Shaping a nanobody to the surface of RelE

How does a binder cover oily side chains on a protein surface without stranding the polar groups around them? That is the problem posed by this site on the addiction module toxin RelE, from an unclassified Candidatus Omnitrophota organism. Its helices, strands and loops mix valines, leucines and aromatic rings with serines, glutamates and backbone groups that need hydrogen-bond partners. The binder is a nanobody, with three binding loops called CDR1, CDR2 and CDR3.

The target sequence: MGARQVVYYVDARGCSPVLSLLQELPAKEQQKILAYVSYLEERGEELRRPISDYVGDKLYELRPGGHRVLYFFMLRGCAVIVHLFRKKTDRLPESEKKIALSRMQDFLRRYREGEVTLEGAAL

The starting nanobody: QVQLVETGGGSVQAGDSLTLSCAASERLDLHWVVGWYRQVPGKEREPVAALRLVGGRTNYADSVEGRFTISRDNAKNTMYLRMSSLKPEDTAVYYCAARRIRFTGGKFKYWGQGTQVTVSS

The predicted pose of the binder on its target:
Amino acid sequence: MGARQVVYYVDARGCSPVLSLLQELPAKEQQKILAYVSYLEERGEELRRPISDYVGDKLYELRPGGHRVLYFFMLRGCAVIVHLFRKKTDRLPESEKKIALSRMQDFLRRYREGEVTLEGAAL
Amino acid sequence: QVQLVETGGGSVQAGDSLTLSCAASERLDLHWVVGWYRQVPGKEREPVAALRLVGGRTNYADSVEGRFTISRDNAKNTMYLRMSSLKPEDTAVYYCAARRIRFTGGKFKYWGQGTQVTVSS
């Protein structure tokens, strides 16, 4: 499968919690996280350990260094990034997974209601 | 609230290069998409290039792909359109535009006043 579209969750106020955290990180950490997002754009569902892992409830986890990125797939491989956090333990904390699930549900509800569409780089 | 000002337009010969600049009145962070449009008198404004600031993703109109490059200053208040191998058909008023990233497709909300580019044979 070729390159995938990757989009970032945006809340009702037009803010992405993922992008807000990302822009505050040191450049080296930003670059590492974005390199892993590029792997997701290139490979989609074909990503495997150690880069990505399935973590249940339709969620996947990218593992860029000391951070984790939670995402899910729409419509055969468009990926929606919903959560970014600093790794504190070996396992995915239930609290972080709950945040990602809540954002996924918000996105899916808004998508079903026609409030959002998928977007790539726009002209 | 964001104001955009284009500079760098002018008259050049076919085959020349020219770089347009767009200064933004505020810092544009990773939530922003910036773009360049152009308009020939009597025709509709058409897209030329776009840059999604997160990840640096770009898109170009087919007519300019390979010749034009959209980019951004690391200081984050200035965007550029480097135009090379210019042709007479590139003659137009060029507009800088900006919007915030959204799930929904949206019209560009902020526009500059435009700068004229004229390419002679």

Residues are numbered sequentially along each chain, not by an antibody convention. All structures and effects described here come from computation, and none has been measured in an experiment. Each variant makes one substitution in the parent, the best design up to that point, and is compared with it.

At the outset, the nanobody's CDR1 lies against the target's Cys15, Ser16 and the helix bearing Leu19 and Gln23. CDR2 reaches the target's Val6, Tyr8, Glu41 and Leu123, while CDR3 meets a hydrophobic patch that includes Val10, Phe107 and Val116.

May I ask whether changing threonine 104 to valine is bad news for binding? No, it is predicted to be neither good nor bad. This CDR3 threonine rests on the target's Val116. Valine, similar in shape but with a methyl in place of the hydroxyl, rests on Leu118 instead. One hydrophobic contact seems simply to replace another, and the starting design remains the parent.

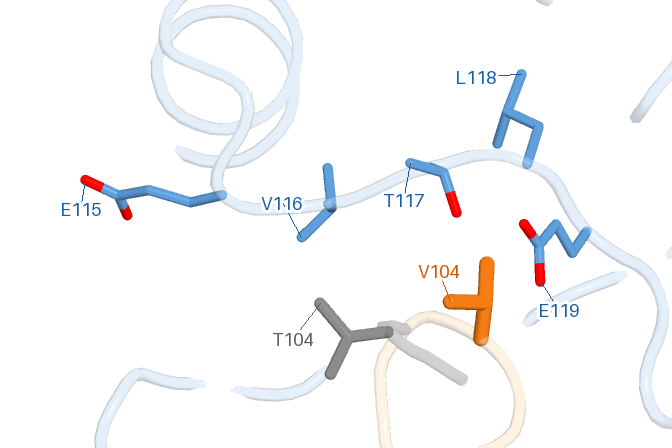
Threonine 104 to valine beside the target's Val116 and Leu118, with the old side chain in gray, the new one in orange and target residues in blue. Dashes in these pictures mark polar contacts in a single prediction; the text goes by what most predictions agree on, which may be fewer bonds.

How would you rate arginine 102 to histidine: helpful, harmful or neutral? Neutral, by prediction. Both side chains only graze the target's Glu119 from CDR3, so the arginine has no steady salt bridge to lose. The neighbouring Phe103 gains contact with the target's Arg110 and gives up Tyr8, apparently an even exchange. The parent is unchanged.

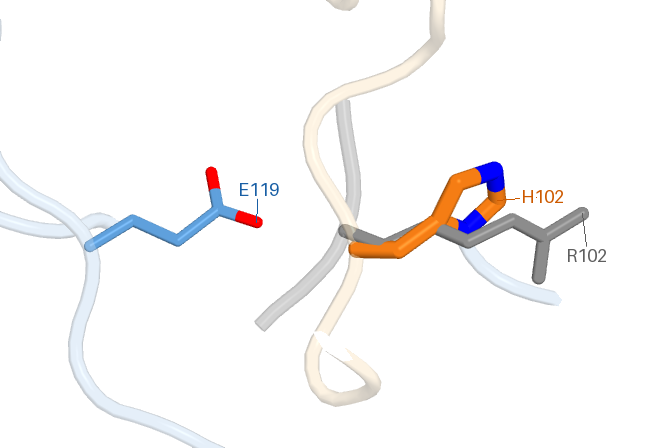
Arginine 102 to histidine, with the target's Glu119.

Does aspartate 29 to threonine help or hurt? Neither, in the model. This CDR1 position leans on the target's Gln23 with or without its negative charge. Elsewhere, the binder's His31 gains a hydrogen bond to the target's Ser20, and its Arg52 a salt bridge to Glu41, yet these bring no clear predicted benefit. Asp29 stays.

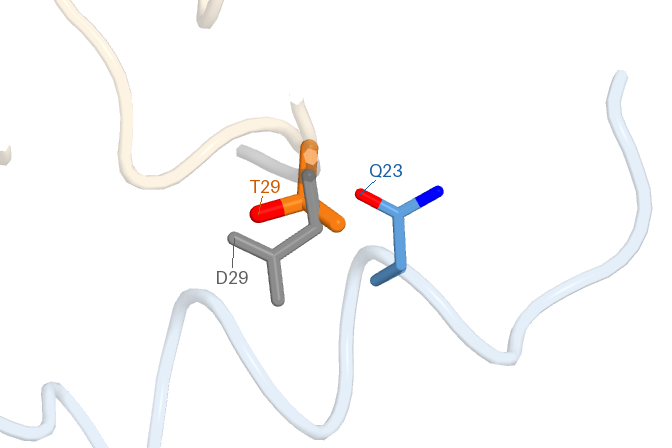
Aspartate 29 to threonine, with the target's Gln23.

Is glycine 55 to lysine bad news? Yes, predicted binding is worse. The CDR2 glycine only brushes the target's Leu34, whereas lysine forms a hydrogen bond to Ser38 and a salt bridge to Glu41. Those attractive contacts do not explain the loss. Perhaps the loop needs glycine's backbone freedom, or the long charged chain costs more to confine than it returns. The parent keeps Gly55.

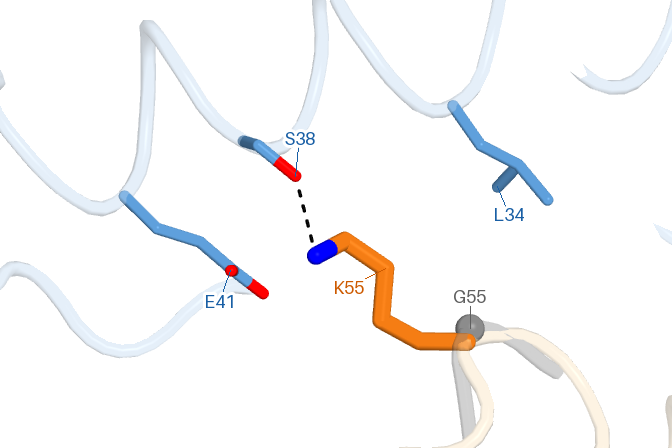
Glycine 55 to lysine, with the target's Leu34, Ser38 and Glu41.

What rating does glycine 55 to arginine earn? It is predicted to hurt badly. Where glycine sits lightly beside the target's Leu34, arginine leaves the model unable to place the nanobody reliably, so there are no new contacts to interpret. Taken with lysine, this suggests that a long, positive side chain is a poor fit here despite the target's nearby Glu41. Glycine is retained.

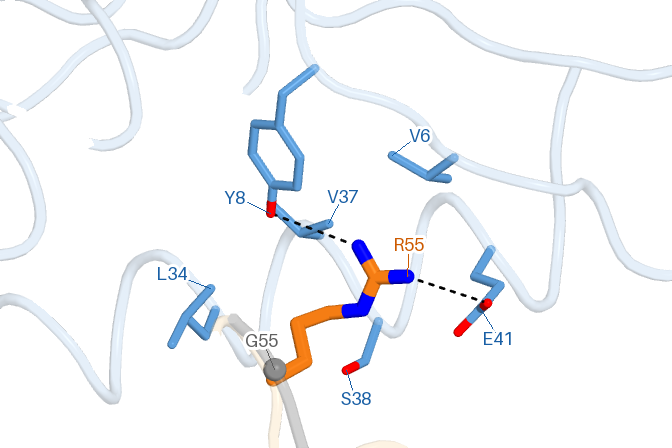
Glycine 55 to arginine, with target residues including Tyr8, Leu34 and Glu41.

Does arginine 102 to serine help or hurt? It helps predicted binding. Arginine hardly reaches the target's Glu119, and serine has no consistent target contact at all. The binder's His31 even loses its packing on the target's Ser20, as does Thr104 on Val116. The contacts therefore give no reason for the gain, which may lie in how the CDR3 loop holds its shape. This variant, with Ser102, becomes the parent.

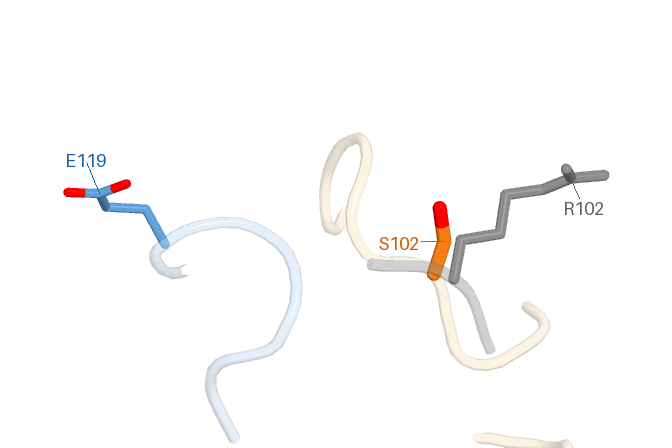
Arginine 102 to serine, with the target's Glu119.

Would glycine 105 to glutamine be bad news for the new parent? No, the prediction is about level. Glycine at this CDR3 position skims the target's Gly120, and glutamine skims Thr117. The added amide finds no steady hydrogen-bond partner on the target, which may be why so little changes. Gly105 stays.

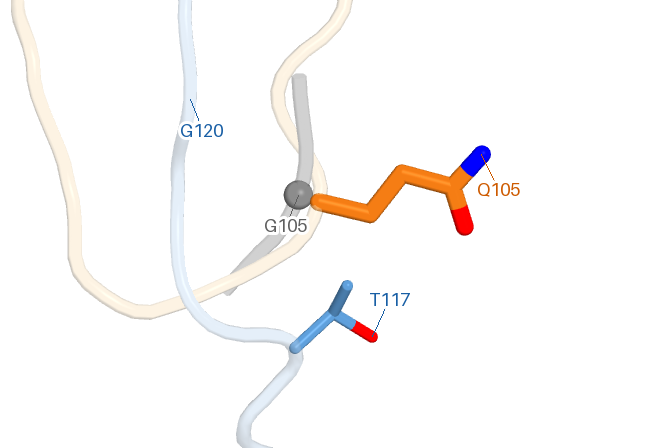
Glycine 105 to glutamine, with the target's Thr117 and Gly120.

Should serine 102 to leucine be rated helpful, harmful or neutral? It is computed to be neutral. Unlike serine, leucine settles against the target's Val10. That is a reasonable pairing of hydrophobic groups, but any benefit seems to be offset by something the contacts do not reveal. The parent keeps serine.

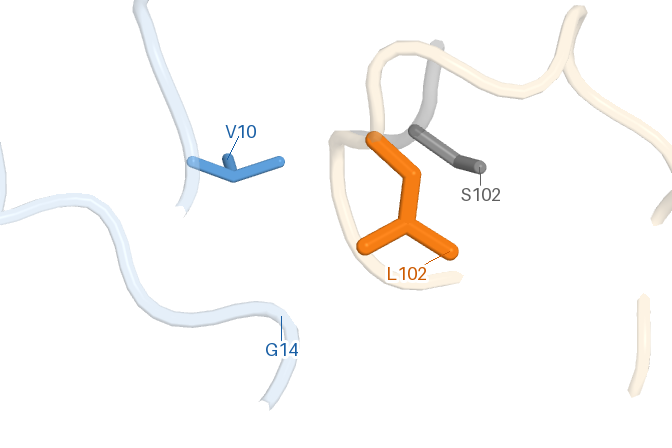
Serine 102 to leucine, with the target's Val10 and Gly14.

Does phenylalanine 103 to leucine help or hurt? The model says it helps. This CDR3 phenylalanine spreads across the target's Val7, Tyr8, Tyr9, Val10, Phe107 and Val116. Leucine keeps Val10, Phe107 and Val116, along with a backbone-to-backbone hydrogen bond to Thr117, although further hydrogen bonding to that residue goes. The binder's Arg52 now packs against the target's Tyr8, and His31 both touches and hydrogen-bonds to Ser20, while Arg57 loses its salt bridge to Glu41. A plausible reading is that the smaller side chain covers the core of the patch and lets the other loops seat better. The new parent carries Leu103 together with Ser102.

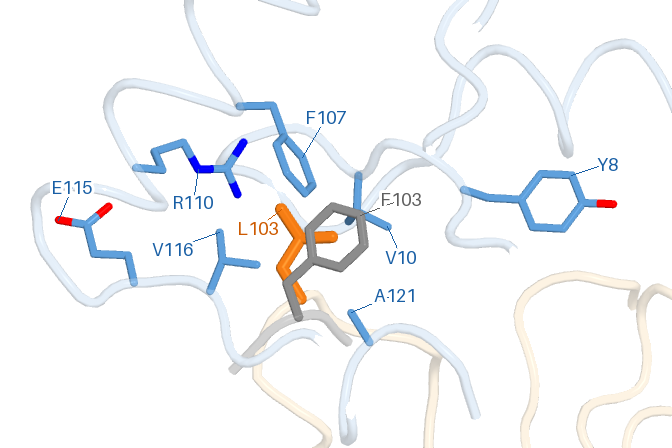
Phenylalanine 103 to leucine, with target residues including Tyr8, Val10, Phe107 and Val116.

May I ask if serine 102 to tyrosine is bad news in this setting? Yes, it weakens predicted binding. In this parent, serine lies lightly against the target's Gly120 and Ala121, while tyrosine packs against Gly14 instead. The binder's Pro47 gains contact with Leu123, and Arg57 recovers its salt bridge to Glu41. However, His31 loses its hydrogen bond to the target's Ser20, and Arg52 loses both its bond to the Ala122 backbone and its packing on Leu123. The ring seems to shift the wider interface, and serine stays.

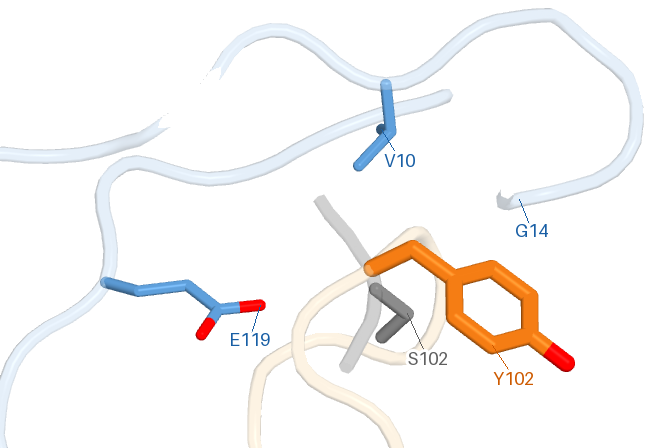
Serine 102 to tyrosine, with the target's Val10, Gly14 and Glu119.

How does serine 102 to alanine rate? It hurts, according to the prediction. Alanine removes only the hydroxyl, yet the faint contact with the target's Gly120 and Ala121 disappears. The hydrogen bonds from the binder's His31 to Ser20 and from its Arg52 to Ala122 go again, as does the packing of Arg52 on Tyr8. Small size alone is evidently not enough, and the hydroxyl may help organize the loop. Ser102 is kept.

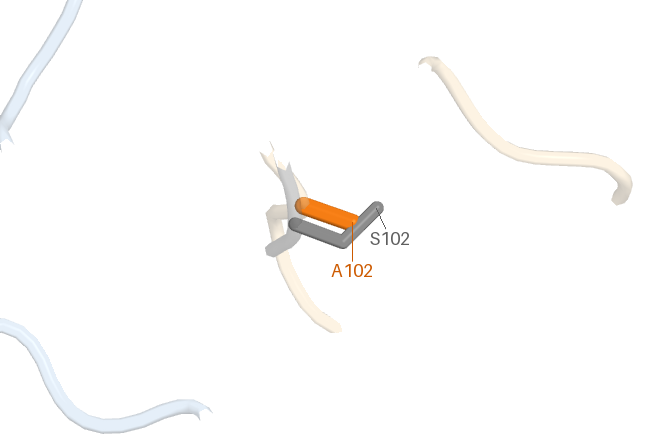
Serine 102 to alanine, with no target residue close enough to be drawn.

Does leucine 30 to arginine help or hurt? It is expected to hurt greatly. This CDR1 leucine nestles against the target's Leu22 and Gln23, and its backbone hydrogen-bonds to Gln23. With arginine, no dependable arrangement of the complex emerges. A long charged side chain is probably a poor cover for this partly oily stretch of helix, and the parent keeps Leu30.

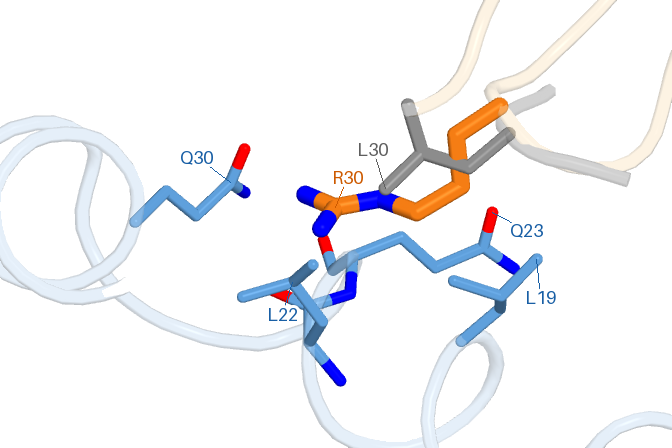
Leucine 30 to arginine, laid onto the parent's pose, with target residues including Leu19, Leu22 and Gln23.

Is histidine 31 to asparagine bad news for the binder? Yes, modelled binding declines. From CDR1, histidine lies against the target's Cys15, Ser16, Leu19 and Ser20, and hydrogen-bonds to Ser20 and the Ser16 backbone. Asparagine makes only glancing contact with Ser16 and Leu19, and the binder's Ile101 also loses its hold on Val10. An amide can form hydrogen bonds too, but it apparently lacks the reach and flat surface that let the ring bond and pack at once. His31 stays.

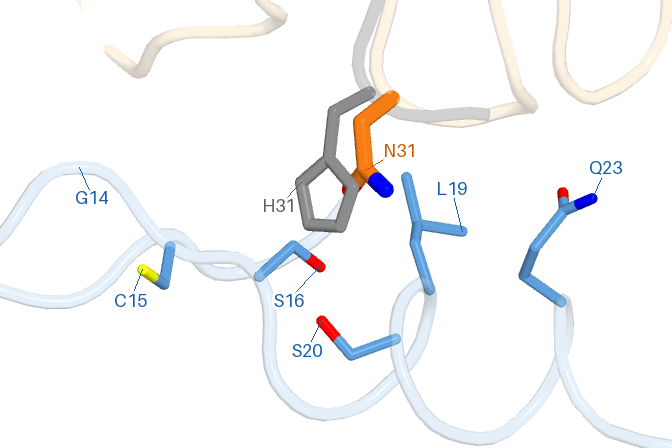
Histidine 31 to asparagine, with target residues including Cys15, Ser16, Leu19 and Ser20.

Would you rate serine 102 to methionine helpful, harmful or neutral? Very harmful, by prediction. Methionine trades serine's light touch on the target's Gly120 and Ala121 for an equally light one on Val10 and Glu119. The binder's Pro47 gains Leu123, but Arg52 lets go of Ala122 and Leu123, and His31 loses its bond to Ser20. Tyrosine, alanine and methionine thus break the same hydrogen bonds elsewhere, suggesting that serine supports the overall fit when Leu103 is present. The contacts do not show why methionine costs the most. The parent is unchanged.

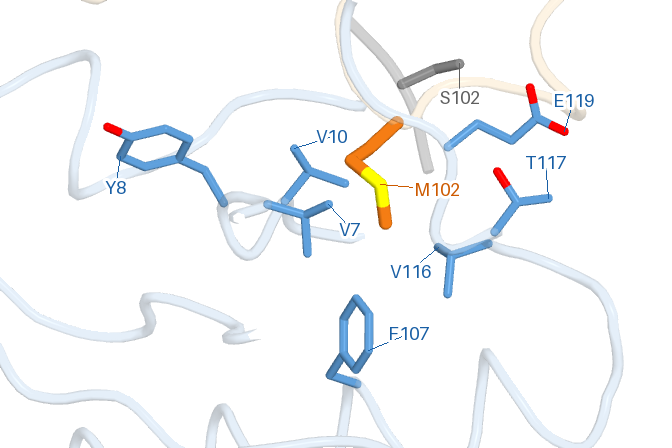
Serine 102 to methionine, with target residues including Val10 and Glu119.

Does valine 54 to leucine help or hurt? It hurts severely in the model. This CDR2 valine fits against the target's Tyr8 and Leu19, whereas the leucine variant yields no trustworthy bound structure. Both residues are hydrophobic, so shape is the likely issue: leucine is longer and branches farther from the backbone, which a snug space may not allow. Val54 stays.

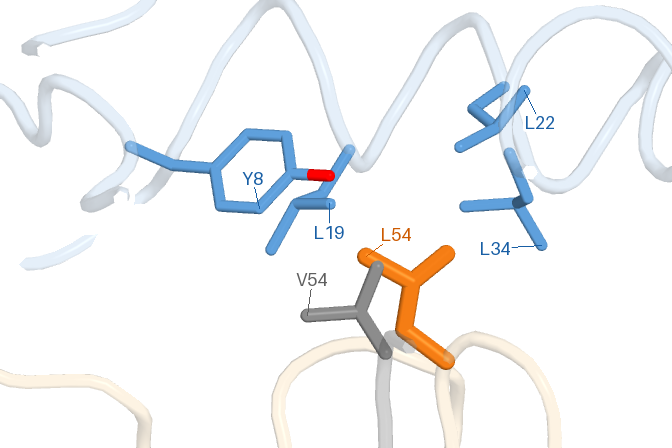
Valine 54 to leucine, with the target's Tyr8, Leu19, Leu22 and Leu34.

May I ask whether glycine 105 to methionine is bad news? Yes, binding is predicted to suffer. Glycine just brushes the target's Gly120 and Ala121, while methionine packs against Thr117 and Glu119. Meanwhile the binder's Arg52 loses Tyr8, Leu123 and its bond to the Ala122 backbone. Glutamine was tolerated here in an earlier parent, so size alone need not be the cause. Methionine's new contacts may instead shift the target's C-terminal tail away from Arg52. The parent keeps glycine.

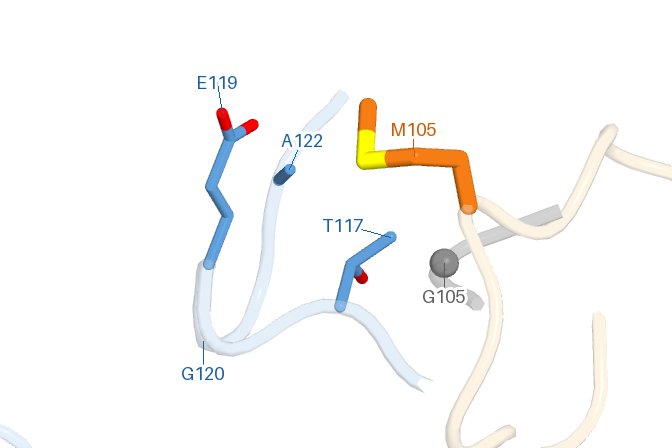
Glycine 105 to methionine, with the target's Thr117, Glu119, Gly120 and Ala122.

The best design overall carries arginine 102 to serine and phenylalanine 103 to leucine. Its predicted binding is far better than that of the starting nanobody, and its interface is modelled with confidence.

The final sequence: QVQLVETGGGSVQAGDSLTLSCAASERLDLHWVVGWYRQVPGKEREPVAALRLVGGRTNYADSVEGRFTISRDNAKNTMYLRMSSLKPEDTAVYYCAARRISLTGGKFKYWGQGTQVTVSS

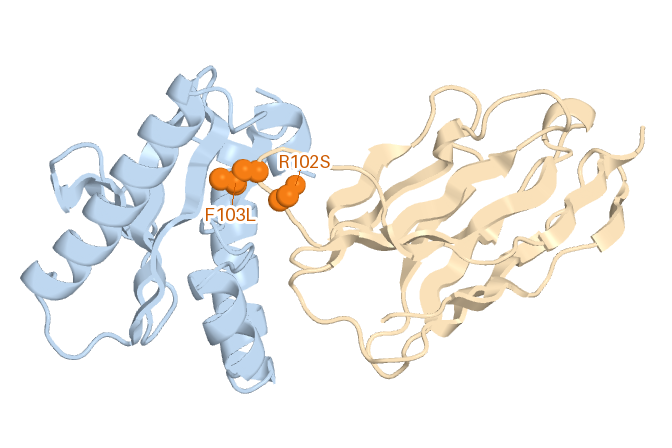
The whole final complex, with the target in pale blue, the binder in pale orange and the side chains that differ from the start as orange spheres.

What, then, does this target want from a binder? In CDR1, the predictions favor a hydrophobic Leu30 against the target's Leu22 and Gln23, and the His31 ring packing and hydrogen-bonding between Cys15 and Ser20. In CDR2, they favor a compact Val54 against Tyr8 and Leu19, followed by glycine at 55. The binder's Arg52, never itself varied, links the target's Val6, Tyr8, Glu41, Ala122 and Leu123, and several variants with weaker predicted binding loosen its grip. In CDR3, the predictions favor leucine over phenylalanine at 103 for the patch of Val10, Phe107 and Val116, with Ile101 covering Val10 and Leu19 and a small, polar serine at 102.

The binder's positions 29 and 104 tolerate the modest changes tried. The predictions argue against arginine at 30, asparagine at 31, leucine at 54, long positive side chains at 55, methionine at 105, and tyrosine, alanine or methionine at 102 beside Leu103. Above all, they favor side chains that preserve the fit of all three loops over those that merely add a local contact.